User: The target is a GIY-YIG nuclease family protein from Planctomycetota, possibly just one domain: MENSGIYFITCECFGAKFVKVGRSTDVASRRRELQCGCPFELVIEYVQPVDEEEAIMQERRYRAKLRSLLQRIQQADAWQLSASENLMPRWFPFVGEIEAHVLELKNEESPESSVATDQQAMLF

The starting binder is a nanobody: QVQLQESGGGLVQAGGSLRLSCAASGNISNVDGGGWYRQAPGKEREFVAGIVAGIINYADSVKGRFTISRDNAKNTVYLQMNSLKPEDTAVYYCAAAGSDMEDLYWGQGTQVTVSS

Backbone model:
Amino acid sequence: MENSGIYFITCECFGAKFVKVGRSTDVASRRRELQCGCPFELVIEYVQPVDEEEAIMQERRYRAKLRSLLQRIQQADAWQLSASENLMPRWFPFVGEIEAHVLELKNEESPESSVATDQQAMLF
Amino acid sequence: QVQLQESGGGLVQAGGSLRLSCAASGNISNVDGGGWYRQAPGKEREFVAGIVAGIINYADSVKGRFTISRDNAKNTVYLQMNSLKPEDTAVYYCAAAGSDMEDLYWGQGTQVTVSS
């Protein structure tokens, strides 16, 4: 896994996974910083390598995409949107279209790892 | 700060039902989600049910028997527990996550005892 670029870090809370998107030149160190302030275990889900100059704009694009997917999830639920606009502004539920989007990005970078993992899992 | 108050626990026969309530007060605009955990004597606290951003999750052991719901006007989360079993006996805790996953608030707990 790359250690520099756009990161997607997940945590698990109330039986659900959530994802945070950000950028760092040292993602392992960034995860440790975030972990100090978080009572839930953080996992580096995916790191997309990008040049530093492009990373600022790409991070903004991913965050905006996740916000739009979140709004679709909330509109399909009977939740009141005014309160939910501040709900976890830096964390997104890792479900449905949000989960699918992140996993699609991960699989585009590492199609071989999805295949190789199946062969090792045969031992269980 | 957020204060959580549970109610609705008690003694019930196997196959019966209980409804737990968790009322939130204080700076509740900073609460991003909530749910229920339980702890039986000598065991670790385990997840039961949660609702965050309108997404509901259940532990496998309670799926189909328990239902979590929310009343935003009352700032209250409910746990409807049906078809109760002796293994559901535990102290049930309400929990709420503060903004940005940096705070976690707990209620005092309410005892649920299921007799055979």

Where do they meet?

Model: At a largely hydrophobic site including the target's loop residues Phe14, Gly15, Pro39, Phe40, Met88 and Trp91, strand residue Phe18 and helical Leu87. The nanobody uses its framework and all three CDR loops, numbered here sequentially along the chain. All structures and outcomes that follow are computed, not measured.

User: What does the binder replacement A53D do?

Model: It is expected to reduce affinity. Ala53 in CDR2 only grazes target Trp79, and with aspartate no reliable pose emerges. A charge probably suits these nonpolar surroundings poorly.

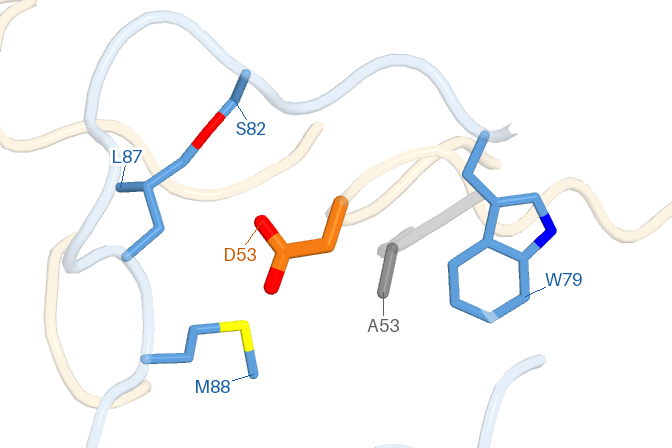
A53D near target Trp79, Leu87 and Met88, with the old side chain gray, the new one orange and target residues blue. Only one of the repeated predictions is pictured each time, with dashes for its possible hydrogen bonds; the text follows the consensus of the predictions, so the two can differ.

User: And G35D with A97S?

Model: This candidate is predicted to bind more weakly. Gly35 in CDR1 brushes target Phe14, and Ala97 in CDR3 rests against it. The variant cannot be placed confidently, perhaps because both replacements bring polar groups beside that ring.

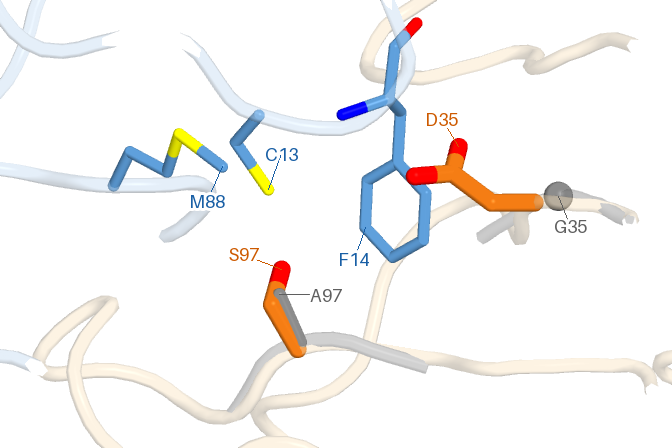
G35D and A97S on the earlier pose, near target Cys13 and Phe14.

User: What about L104F in CDR3?

Model: It is predicted to be neutral, so the baseline stays. Phenylalanine keeps the leucine's contacts with target Pro39 and Phe40 and adds Phe14. However, the pose shifts and binder Met101 loses Phe40, which may cancel the gain.

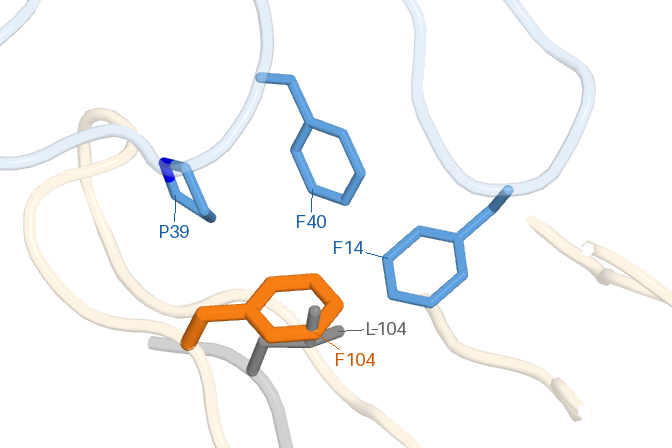
L104F beside target Phe14, Pro39 and Phe40.

User: How do A96M and A97Y fare together?

Model: They come out behind in the prediction, with no dependable pose. Both CDR3 alanines lie by target Phe14, Ala97 the more snugly, so larger side chains may not fit.

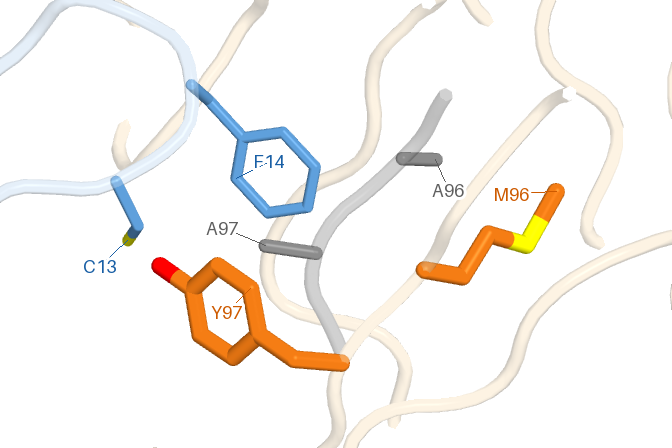
A96M and A97Y near target Cys13 and Phe14.

User: And G50W with A95Y?

Model: The pair is expected to reduce affinity sharply. Gly50 in CDR2 skims target Phe14, while Ala95 in CDR3 packs against it. The model finds no convincing arrangement, plausibly because the new rings fill the space Phe14 occupies.

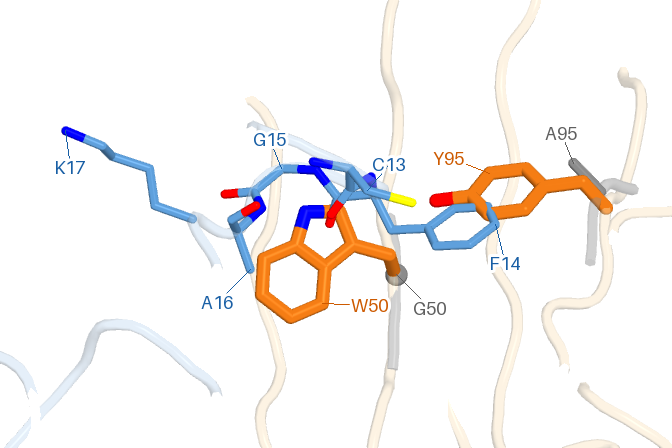
G50W and A95Y on the earlier pose, near target Phe14, Gly15 and Ala16.

User: What happens with D32L and D103S?

Model: This candidate is predicted to bind more tightly and becomes the baseline. In CDR1, Asp32 lies against target Leu87 and Met88, whereas leucine meets Phe18 and Met88, a more natural hydrophobic match. In CDR3, Asp103 has no stable contact, and serine just reaches target Pro39. Binder Asn57 also gains a hydrogen bond to the target's Gly15 backbone, while binder Glu102 and Leu104 pick up Gly37 and Phe14, respectively. Neither replacement can be credited alone.

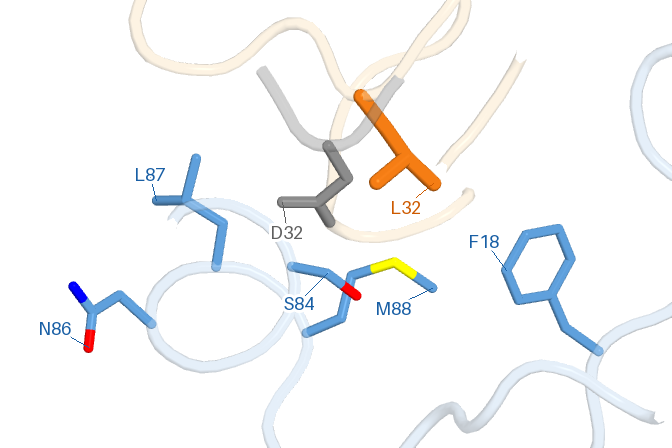
D32L near target Phe18, Leu87 and Met88.

User: What about G33K with G35R?

Model: The result is a much poorer predicted binder, without a trustworthy pose. Both CDR1 glycines lightly touch target Phe14, where long, charged side chains are probably hard to accommodate.

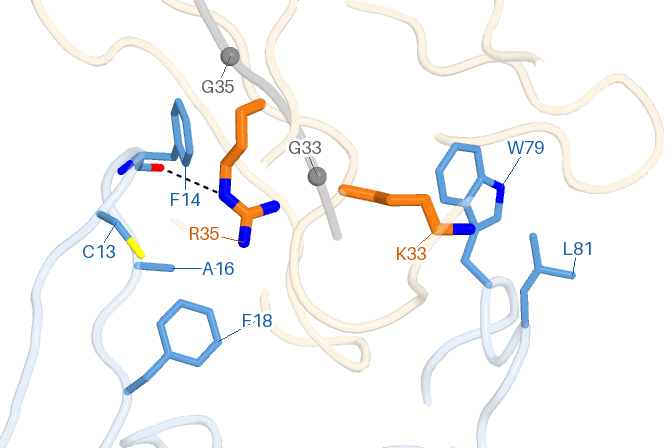
G33K and G35R near target Cys13, Phe14 and Phe18.

User: And G33A alone?

Model: It is predicted to be deleterious. Alanine presses on target Phe14 more than glycine does, but binder Ala53 loses its contact with target Phe18. Even a methyl group may disturb how the loops settle.

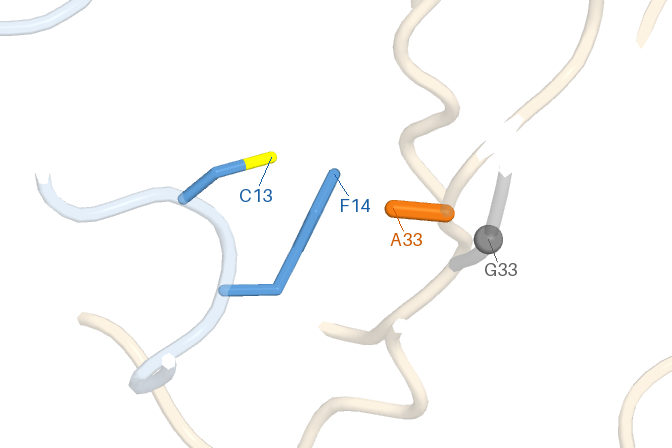
G33A beside target Cys13 and Phe14.

User: How about G35E with A96G?

Model: They come out far behind in the prediction. Both original residues graze target Phe14, and the variant has no reliable pose. Glutamate may bury a charge, or glycine may loosen CDR3.

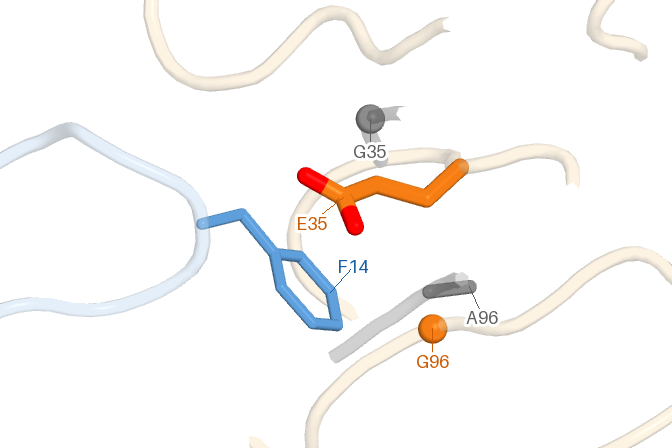
G35E and A96G near target Phe14.

User: What do G34Y and A53F do?

Model: Together they are expected to enhance affinity, and both are carried forward. Tyr34 in CDR1 only brushes target Phe14, as glycine does. Ala53 contacts target Phe18, while phenylalanine also reaches Leu81, Met88 and Pro93. That broader hydrophobic packing is a likely explanation, though tyrosine may contribute.

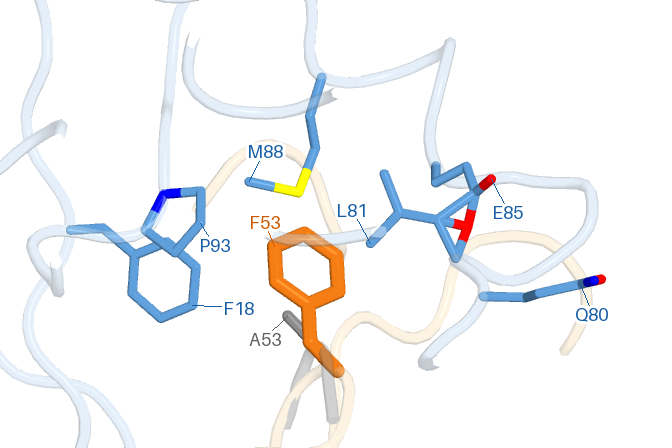
A53F among target Phe18, Leu81, Met88 and Pro93.

User: And Y34L with F53M?

Model: This candidate is predicted to bind more weakly. Position 34 still grazes target Phe14. Methionine keeps target Phe18 and Pro93 but trades Leu81 and Met88 for Leu70. Binder Ile55 also loses target Ala16, and Asn57 loses its hydrogen bond. A flexible chain may brace CDR2 less well than a ring.

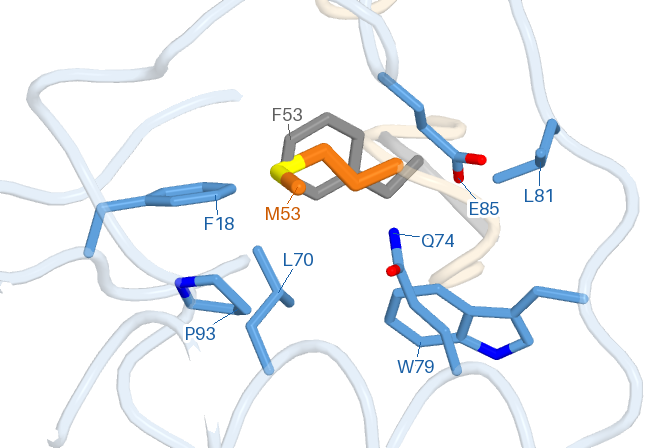
F53M near target Phe18, Leu70, Leu81 and Pro93.

User: What about G35I with N57W?

Model: The pair is predicted to be strongly deleterious. Isoleucine bears on target Phe14, which glycine merely skims. Tryptophan in CDR2 gives up the asparagine's hydrogen bond to target Gly15 and meets Ala16, Phe18 and Trp79 instead. The binder adopts a different pose, suggesting that the original cannot hold the added bulk.

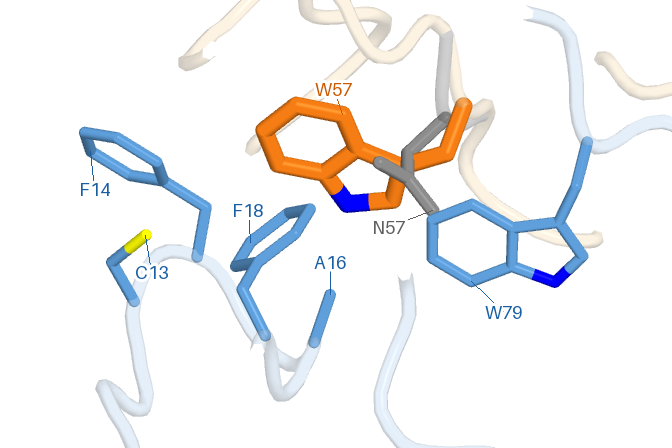
N57W near target Ala16, Phe18 and Trp79, with the old binder laid onto the new pose.

User: And G50V with F53L?

Model: A large drop in affinity is expected, and no credible pose is found. Valine may crowd target Phe14, which Gly50 only just touches. Leucine may cover less of the patch that Phe53 spans, from target Phe18 to Pro93.

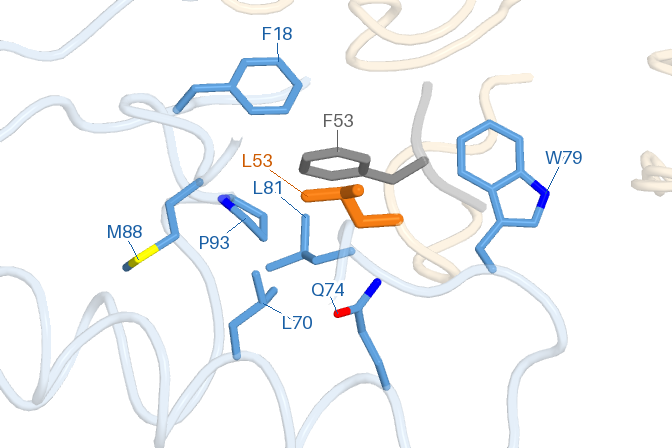
F53L near target Phe18, Leu81, Met88 and Pro93.

User: How does G35L with S99F compare?

Model: It is a far poorer predicted binder. Gly35 lightly contacts target Phe14, and Ser99 in CDR3 does the same with target Leu87. The variant's placement is uncertain, so either bulky newcomer could be the obstacle.

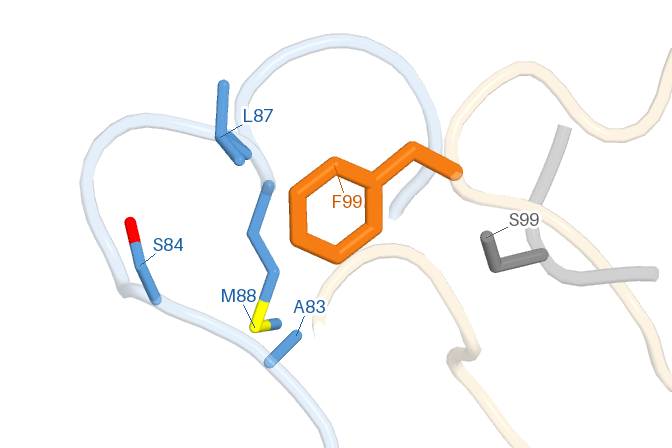
S99F near target Ala83, Ser84, Leu87 and Met88.

User: What does M101F do in CDR3?

Model: It comes out ahead in the prediction and joins the baseline. Methionine sits among target Cys11, Cys13, Phe18, Phe40 and Trp91. Phenylalanine keeps them all and adds Met88, probably filling this aromatic pocket better. Binder Asp100 gains a backbone-to-backbone hydrogen bond with target Leu87, and Ile55 reaches target Phe18, although binder Phe53 loses Leu81 and Glu102 loses Gly37.

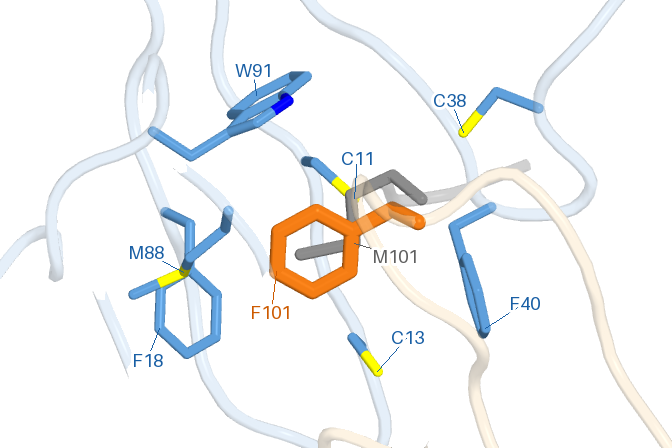
M101F among target Cys11, Cys13, Phe18, Phe40, Met88 and Trp91.

User: And G33A with N57S?

Model: The combination is expected to reduce affinity. Serine preserves the asparagine's packing and hydrogen bond with target Gly15. Alanine again leans harder on target Phe14, and binder Phe53 loses target Trp79. Since G33A alone is unfavorable, serine may not be the cause.

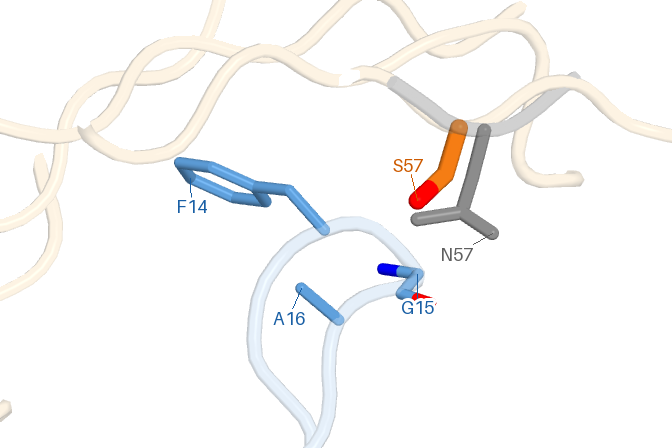
N57S beside target Phe14, Gly15 and Ala16.

User: What about G35V with E102Q?

Model: This candidate is predicted to bind far more weakly. Valine packs against target Phe14, while glutamine settles on target Gly37, where glutamate only brushes Gly37 and Pro39. The pose shifts: binder Phe53 gains target Leu70, Trp91 and Pro93, but binder Leu32 loses Leu87 and Val52 loses Cys13 and Ala16. Crowding at position 35 would fit the other replacements there, though none is made alone.

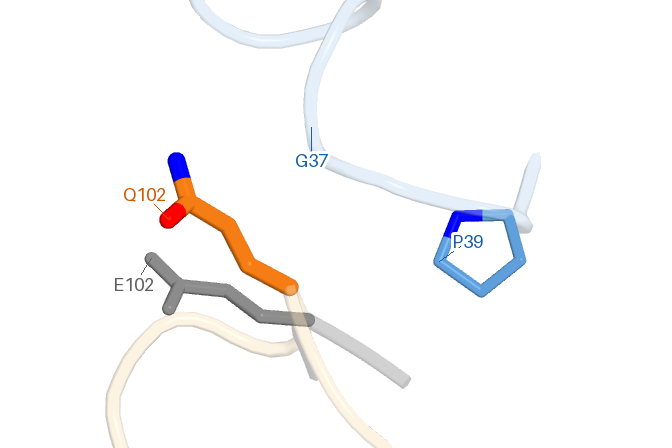
E102Q near target Gly37 and Pro39.

User: Which design is best overall?

Model: The one carrying D32L, G34Y, A53F, M101F and D103S. It is predicted to bind far more tightly than the start, with a confidently modelled interface.

Its sequence is: QVQLQESGGGLVQAGGSLRLSCAASGNISNVLGYGWYRQAPGKEREFVAGIVFGIINYADSVKGRFTISRDNAKNTVYLQMNSLKPEDTAVYYCAAAGSDFESLYWGQGTQVTVSS

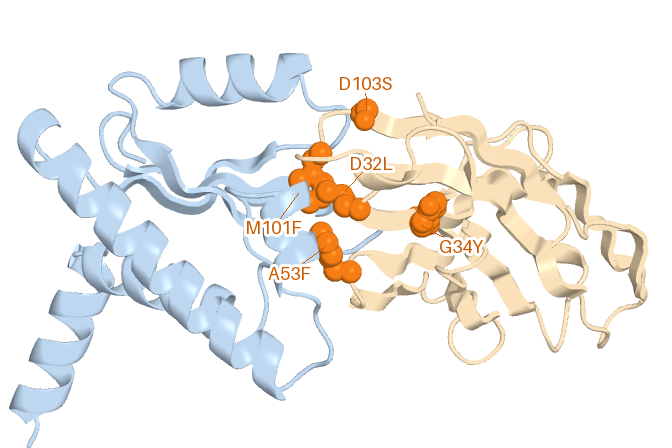
The final complex, with the target pale blue, the binder pale orange and side chains that differ from the start as orange spheres.

User: So what does this target want from a binder?

Model: The predictions favor leaving room for target Phe14, which is cradled by binder Tyr37, Phe47, Val52, Ala95, Ala97 and Leu104. Nearby, they favor glycine at binder positions 33, 35 and 50 and alanine at 95 to 97, although most of that evidence comes from paired replacements.

Aromatic bulk is favored at binder position 101, in the pocket lined by target Phe18, Phe40 and Trp91, and apparently at 53, against target Phe18, Trp79, Leu87 and Met88. Leucine at 32, introduced with serine at 103, suits the same hydrophobic face. A small polar side chain at 57 can hydrogen-bond to the target's Gly15 backbone, while binder Asp100 pairs with Leu87 through its own backbone.

The predictions argue against aspartate at 53 and against adding charge or bulk to the small residues around target Phe14.